The target was the host attachment protein from Myxococcia.

Target sequence: MAKTWILVAHDAGARFFENDGPGKGIELTEEIDHPEGRERDRDFDADRPGRSFRKNSADPRRAAMSRSQTPHERAVSDFARTLAQKLQHGRMENRYDRLVLVAPPRFLGLLRSALDAPTAQLVVGSLDKDLAASKEADLVERLGEVIAV

Starting minibinder: SMDLEEFLKILKKFDPDFEKNFILIREQLEELIEMYESGEVDKEEFIKILMKILRVGGFYSKDLKKKIEEDIENGILQ

The two are predicted to dock like this:
């Protein structure tokens, strides 16, 4: 009986589920919190006295860094890479035969970009939807669009 | 009559991801048949799970469900 891992992820967290065949449902195996995904880049004006004189510095490198990637975007990208590493380790340890990815479109793109080719080849379906708050029964119904669980 | 390979070529033309979905559907049907033959699932569970698998491939209809139920009742699917 083939084993499927199901990753339900978004900027602020992830849940790993396991399915052991059609009609057998899903079992939560790991849940990861990522509070940095809830932070906004502007929210760190929490007033430190030294912070005000920084605003008077015109630095072209800060402008270029803002154009390329913000601290929030970097935290989210790093989280996607961490999740991809966990999937790759699981594949290398033969813990699953199939992979399903569930995430909002941007985060799904980050996950897909972070996967090596052998792991990406095990992806049998994806849902580009934020189901992070979904109960397991609702997840089972929604997953029916891509695999019978 | 159309053979399976020609049918698959037609489906592939309209759905570029069909070949990947077809492999998964076939694998899950084989898994379900094994569960039924081993006694792990009964007839009602078999039909319920079968409809889930067919929905993945877009091959769902109430007429198909009824036909499958009739075939099991009549011993055609053992």
């Amino acid at each position: 009986m083939a084993k499927t891992w199901i990753l339900v992820a978004h900027d602020a967290g992830a849940r790993f589920f396991e399915n052991d065949g059609p009609g057998k449902g899903i079992e939560l195996t790991e849940e990861i919190d990522h509070p940095e995904g809830r932070e906004r880049d502007r929210d760190f004006d929490a007033d430190r006295p030294g912070r005000s004189f920084r605003k008077n510095s015109a630095d072209p490198r800060r402008a270029a860094m803002s154009r390329s990637q913000t601290p929030h975007e970097r935290a989210v990208s790093d989280f996607a890479r961490t999740l991809a590493q966990k999937l790759q380790h699981g594949r290398m340890e033969n813990r699953y035969d199939r992979l399903v990815l569930v995430a909002p479109p941007r985060f799904l793109g980050l996950l897909r970009s972070a996967l090596d080719a052998p792991t990406a080849q095990l992806v049998v379906g994806s849902l580009d939807k934020d189901l992070a708050a979904s109960k397991e029964a609702d997840l089972v119904e929604r997953l029916g669009e891509v695999i019978a669980v | 009559s159309m053979d399976l390979e020609e049918f698959l070529k037609i489906l592939k033309k309209f759905d570029p991801d069909f070949e990947k979905n077809f492999i998964l559907i076939r694998e899950q049907l084989e898994e379900l048949i094994e569960m039924y033959e081993s006694g792990e699932v009964d007839k009602e569970e078999f039909i319920k799970i079968l409809m889930k698998i067919l929905r993945v491939g877009g091959f769902y209809s109430k007429d198909l469900k009824k036909k499958i139920e009739e075939d099991i009742e009549n011993g055609i699917l053992q």

Every structure and outcome here reflects how a prediction model saw the interface, and none was measured in a lab.

Round 1 introduced I23P+M35Q+I72L, and the result was superior by the score. In the binder's second helix, Met35 had rested against the target's Met1, Pro22 and Lys24. Gln35 stayed against Met1 and used its amide to hydrogen-bond to the Pro22 backbone. That bond may have helped, although the other two mutations, neither in lasting contact with the target, could also have contributed. All three were carried forward.

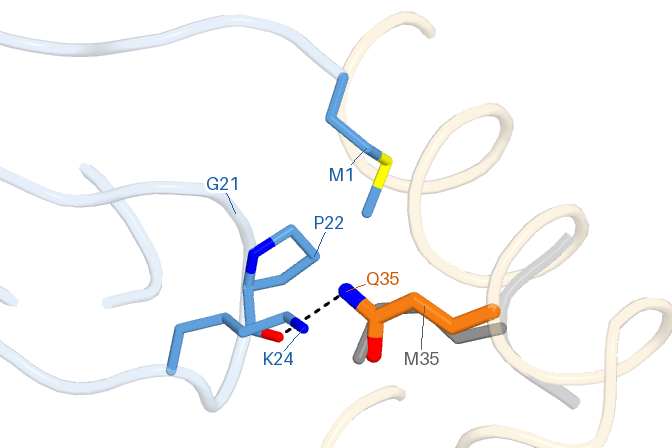
M35Q beside target Met1, Pro22 and Lys24, with the old side chain in gray, the new one in orange and target residues in blue. The close-ups each come from a single predicted structure, whose polar contacts are dashed; only those that persist from model to model count as bonds in the text.

In round 2, P23I+L24G+Q35M was predicted to diminish binding relative to the best design so far. Leu24, in the binder's second helix, had nestled against the target's Arg98, Val124 and Ile147, and glycine left it no side chain to do so. Losing that hydrophobic packing was a likely cause, but the two reversions, one removing the bond to target Pro22, clouded the picture.

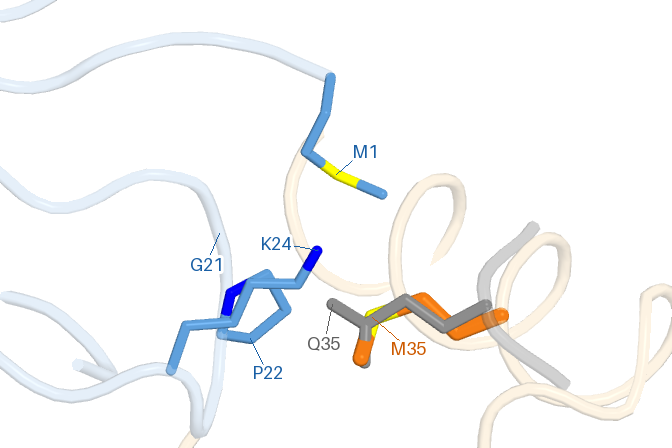
Q35M near the target's Met1, Pro22 and Lys24.

Round 3, E31V+L32Y+R55Q, was far inferior by the score. The binder's Glu31 had lain against target Met1 and Pro22 and formed a salt bridge with Arg98, while binder Leu32 and Arg55 only grazed the target. The variant could not be placed reliably. Valine cannot form a salt bridge, and tyrosine may have crowded the Pro22 loop.

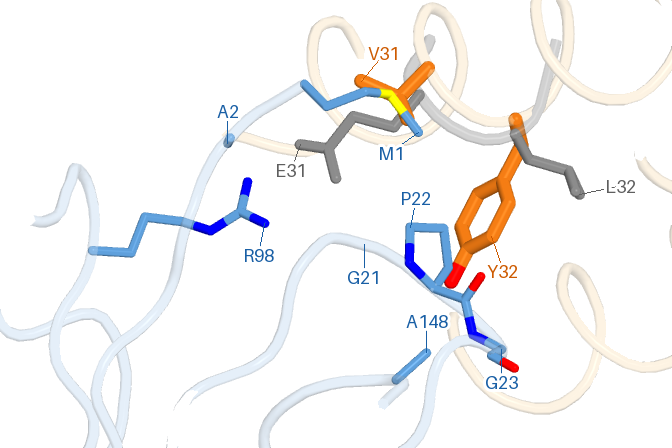
E31V+L32Y overlaid on the earlier pose, with target Met1, Pro22 and Arg98.

E34D+E40V+K52R, in round 4, was predicted to destabilize the complex. The binder's loop residue Glu40 gave up a salt bridge with target Lys24. In its third helix, Lys52 had hydrogen-bonded to the backbone of target Val149, which arginine merely brushed. Binder Asp34 lost a faint contact with Met1, and Gln28 came off target Ile147. The two missing polar links seemed the likeliest cost.

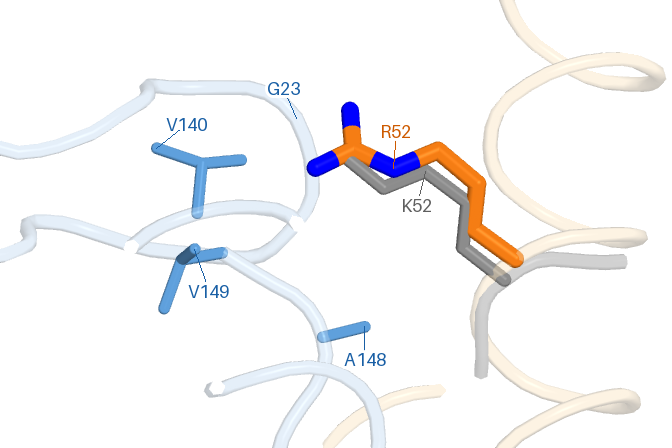
K52R among the target's Gly23, Val140, Ala148 and Val149.

Round 5 tried L29I+Q35M, which left the score about level and was not kept. Binder position 29 had no stable contact either way. Met35 traded the backbone hydrogen bond for packing against target Met1, Pro22 and Lys24, and binder Gln28 slipped off Ile147. Either side chain seemed acceptable at position 35, casting doubt on that bond as the source of the first round's gain.

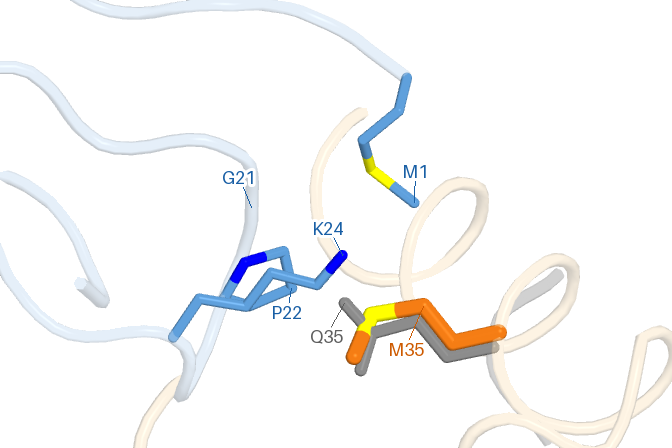
Q35M alongside target Met1, Gly21, Pro22 and Lys24.

With Q28M+I49M, round 6 was predicted to diminish binding sharply. The binder's Gln28 had leaned on target Ile147 and Ala148 and hydrogen-bonded to the Ala148 backbone, while Ile49 in its third helix covered target Pro22 and Gly23. No trustworthy arrangement emerged for the variant. Methionine has neither glutamine's amide nor isoleucine's compact branching, and either loss could have mattered.

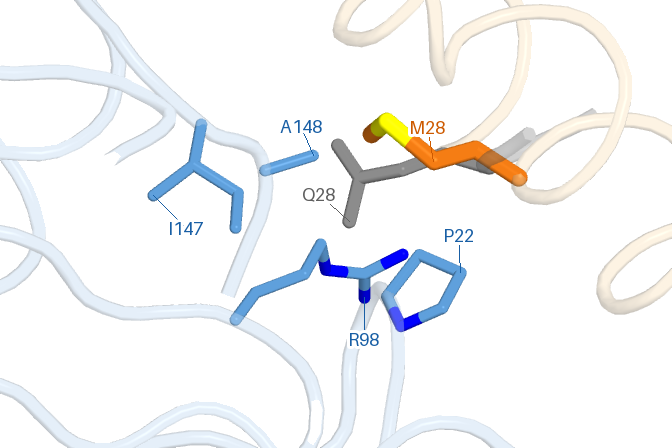
Q28M superimposed on the earlier pose, near target Ile147 and Ala148.

Round 7 brought E31H+I49L+V56W and a large predicted destabilization of the complex. Val56, in the binder's third helix, had fitted against target Val146 and Ile147, where tryptophan may have been too bulky. The mutations also removed the charge that paired with target Arg98 and reshaped the side chain over Pro22. Without a dependable model of the complex, these explanations remained tentative.

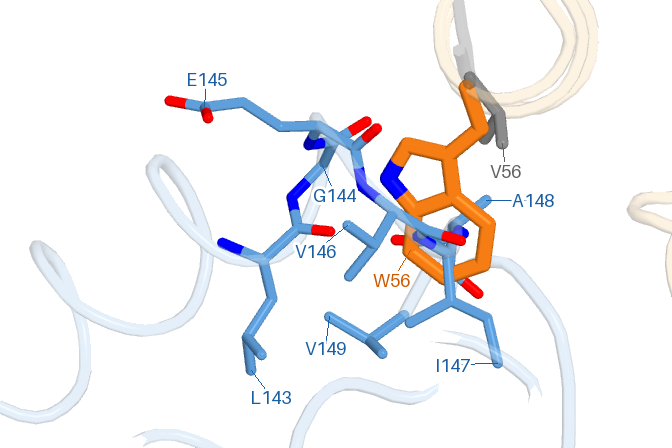
V56W laid onto the earlier pose, along the target stretch from Leu143 to Val149.

In round 8, E34D+I49F+K52H proved far inferior by the score, with no convincing placement on the target. Binder Glu34 had hardly reached target Met1, so suspicion fell on the other mutations. A phenyl ring might not fit against target Pro22 and Gly23, and histidine might fall short of the Val149 backbone that lysine had reached.

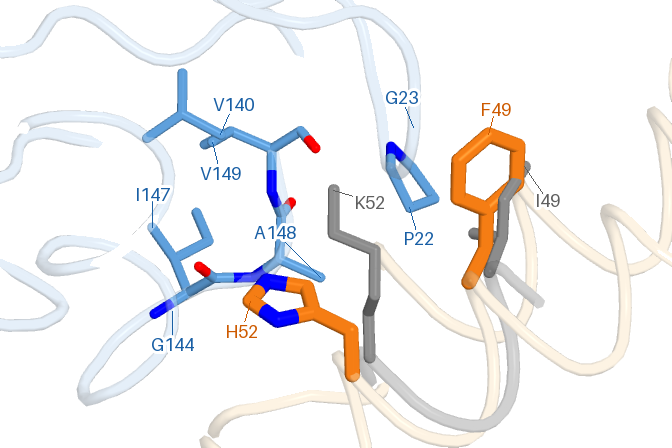
I49F+K52H overlaid on the earlier pose, with target Pro22, Gly23 and Val149.

Round 9 combined Q28W+E31W+E40T, and predicted binding diminished steeply. The original side chains had supplied a hydrogen bond to the target's Ala148 backbone and salt bridges to its Arg98 and Lys24. The variant's position was uncertain, plausibly because both negative charges were gone and two large rings now projected from the second helix.

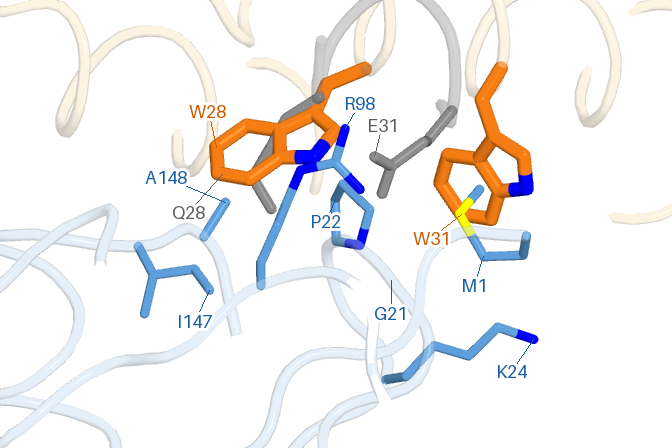
Q28W+E31W with the target's Met1, Pro22, Arg98, Ile147 and Ala148.

L24F+Q28N followed in round 10 and was predicted to destabilize the complex greatly. Binder Phe24 held on to target Val124 but lost Arg98 and Ile147. Asn28, one carbon shorter than glutamine, lost both the packing and the hydrogen bond at the target's tail, suggesting that reach mattered as well as the amide. A new bond from binder Glu31 to the backbone of target Ala2 did not compensate.

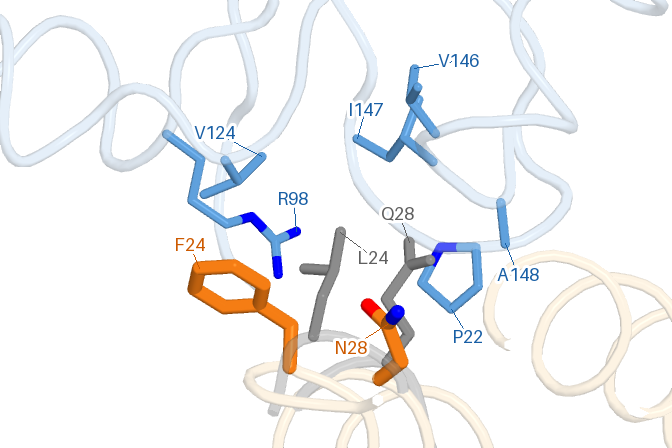
L24F+Q28N facing target Arg98, Val124, Ile147 and Ala148.

Round 11 made I10Y+K13E+F22P, which was predicted to boost binding and became the best design so far. Positions 10 and 13 lay in the binder's first helix and position 22 in the following loop. None touched the target consistently before or after, so contacts did not explain the gain. Proline might have stiffened the approach to the second helix.

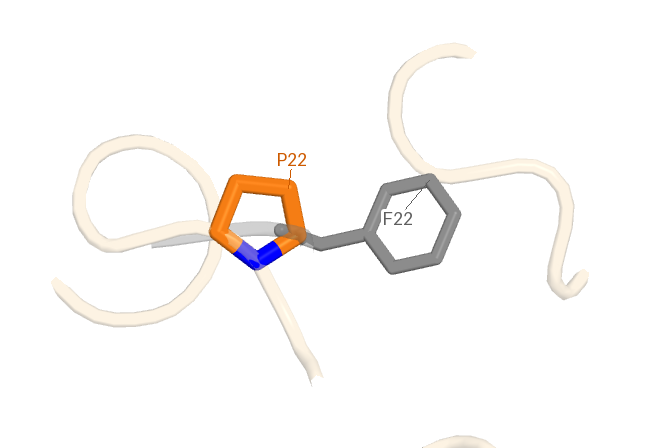
F22P in the binder, with no target residue close enough to draw.

Next came N21V+Q78N in round 12, superior by the score to the design from round 11. Both mutations sat in binder loops, and neither the old nor the new side chains kept up a contact with the target. The interface offered no explanation, and both were carried forward.

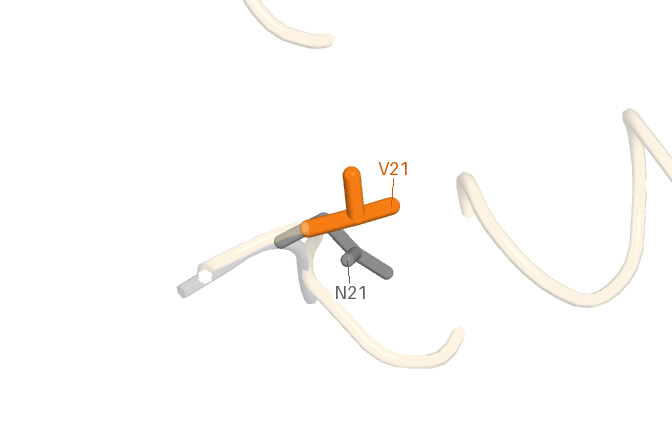
N21V in the binder, with no target residue near enough to show.

Round 13 paired L24F+E27K and was predicted to diminish binding strongly. This time Phe24 retained leucine's target partners, Arg98, Val124 and Ile147. However, the binder's Glu27 had formed a salt bridge with Arg98, and lysine only skimmed it, bringing a like charge. Binder Gln28 and Val56 also lost their hold on target Ile147 and Ala148, respectively. Charge reversal was a plausible cause, though the larger ring may have shared the blame.

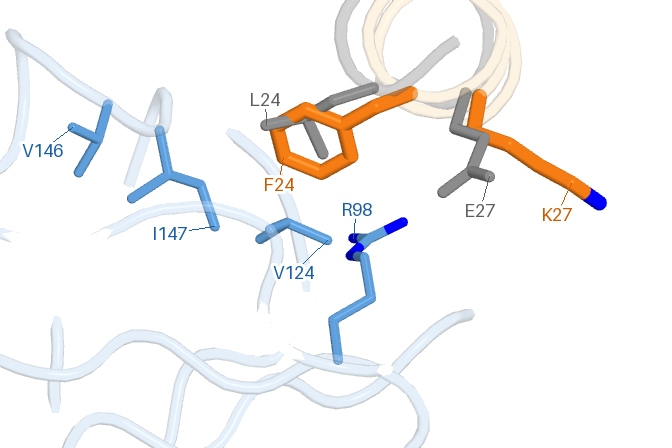
L24F+E27K beside target Arg98, Val124 and Ile147.

The round 14 variant, L24M+E40V, was inferior by the score. Binder Met24 still met target Val124 and Ile147 but no longer Arg98, and Val40 could not maintain the salt bridge to target Lys24. Both variants carrying E40V had now fallen behind, hinting that this charge pair was useful, although neither tested it alone.

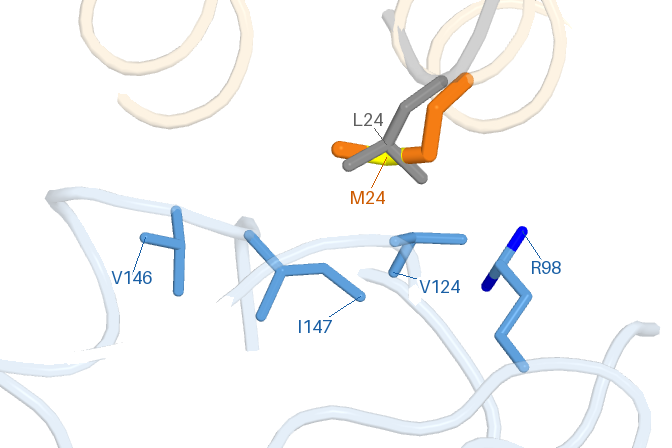
L24M next to the target's Arg98, Val124 and Ile147.

For L24I+K52R+I53Q in round 15, the prediction was a severely destabilized complex. Binder Ile53 had sat against target Pro22 and Ala148, while Lys52 by now only grazed the target's tail. The variant docked differently, with Ile24 leaving leucine's patch and just brushing target Gln85. Arg52 met target Glu36 and Ala75 and formed a salt bridge with Asp78, but lay near the like charge of Arg74. Gln53 hydrogen-bonded to Asp78 too. These new links apparently could not replace the original hydrophobic fit.

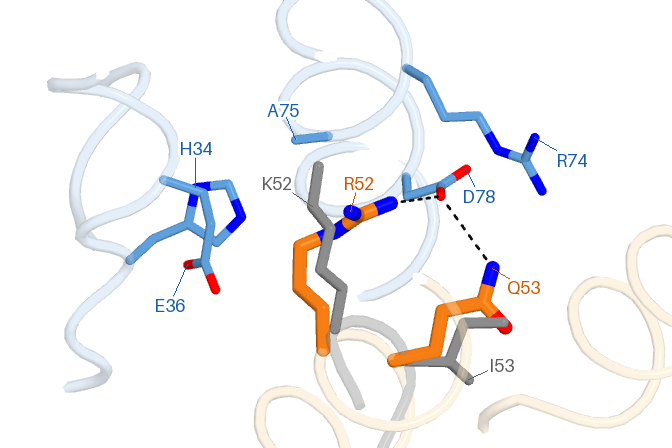
K52R+I53Q with the old binder laid onto the new pose, near target Glu36, Arg74, Ala75 and Asp78.

Round 16 tested Q35Y+I53F, which came out far inferior by the score. Aromatic rings replaced the binder glutamine bonded to the target's Pro22 backbone and the isoleucine spanning target Pro22 and Ala148. Crowding around that proline was a reasonable guess, but the modelled complex was too uncertain to confirm it.

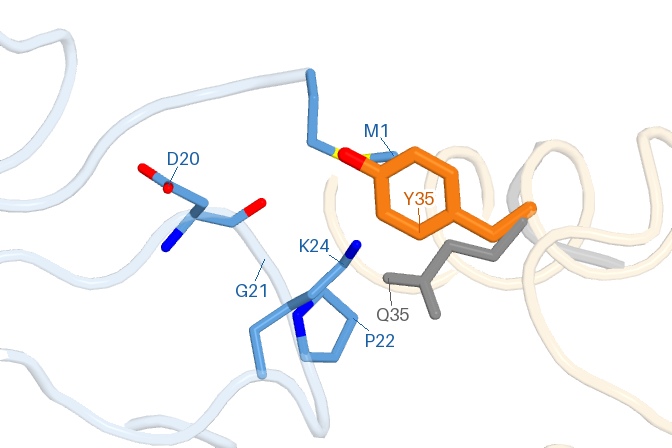
Q35Y superimposed on the earlier pose, near target Met1, Pro22 and Lys24.

In round 17, Q28F+Q35S was predicted to diminish binding markedly, and no credible binding mode was found. The two binder glutamines had hydrogen-bonded to the target backbone at Ala148 and Pro22. Phenylalanine's side chain cannot make such a bond, and serine was probably too short. Since methionine had been tolerated at position 35, position 28 looked the likelier culprit.

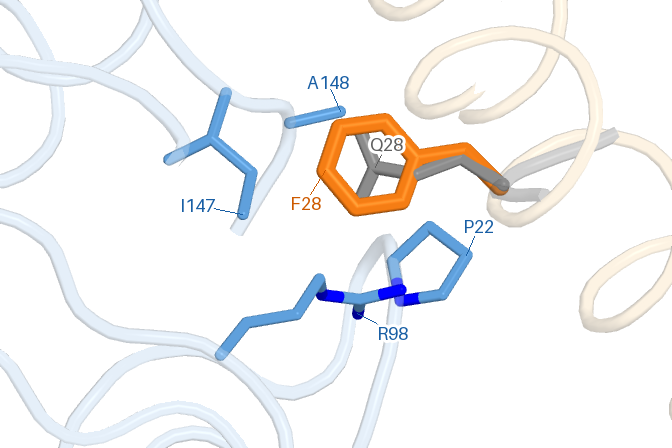
Q28F laid onto the earlier pose, with target Pro22, Arg98, Ile147 and Ala148.

Round 18 applied E40Y+K52I+V56D and was predicted to destabilize the complex heavily, leaving the binder's placement unresolved. In the best design so far, Val56 was tucked against target Gly144, Val146, Ile147 and Ala148. Burying a charged aspartate on that largely nonpolar surface would probably be costly. Tyrosine also removed the charge that paired with target Lys24, whereas binder Lys52 had little contact to lose.

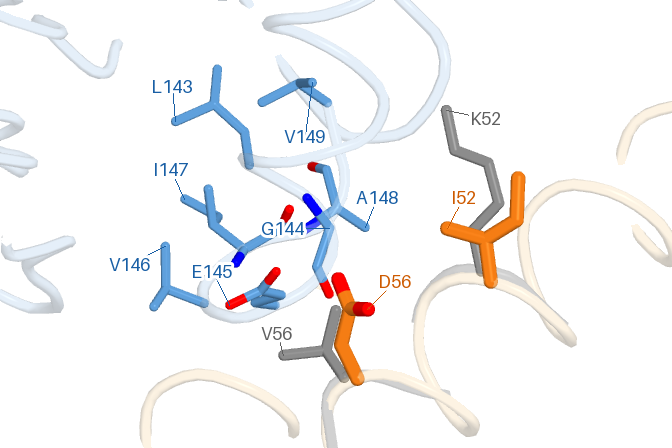
K52I+V56D overlaid on the earlier pose, along target Leu143 to Val149.

The overall best was the design from round 12, far superior to the start by the score and with a confidently predicted interface. It carried I10Y+K13E+N21V+F22P+I23P+M35Q+I72L+Q78N.

Final sequence: SMDLEEFLKYLKEFDPDFEKVPPLIREQLEELIEQYESGEVDKEEFIKILMKILRVGGFYSKDLKKKIEEDLENGILN

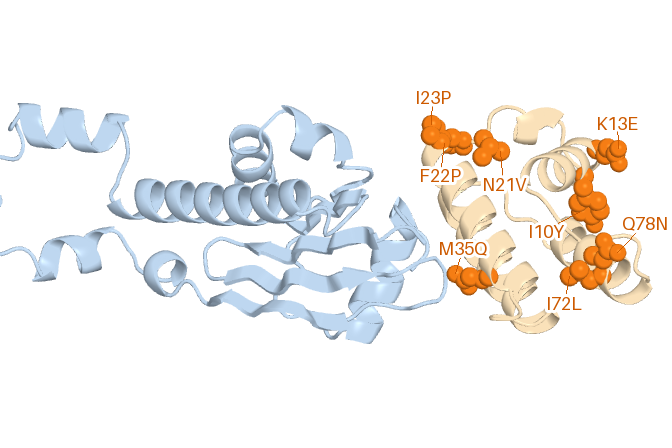
The final complex, with the target in pale blue, the binder in pale orange and side chains that differ from the start as orange spheres.

The predictions favored a binder that presented compact, branched hydrophobic side chains from its second and third helices: Leu24 against target Arg98, Val124 and Ile147, Ile49 and Ile53 around target Pro22, and Val56 against the target's tail. They also favored acidic partners for the target's positive charges, with Glu27 and Glu31 facing Arg98 and Glu40 facing Lys24. Binder position 28 appeared to need glutamine's reach to the Ala148 backbone, while position 35 accepted glutamine or methionine.

Variants fared worse when they put aromatic rings at these positions, removed or reversed the negative charges, or replaced the hydrophobic anchors with glycine or polar residues. Even conservative swaps there turned up in inferior designs, though mutations always came in groups, so each preference remained an inference. On the whole, the predictions favored leaving this interface intact, and every retained mutation except M35Q lay at a position with no steady hold on the target.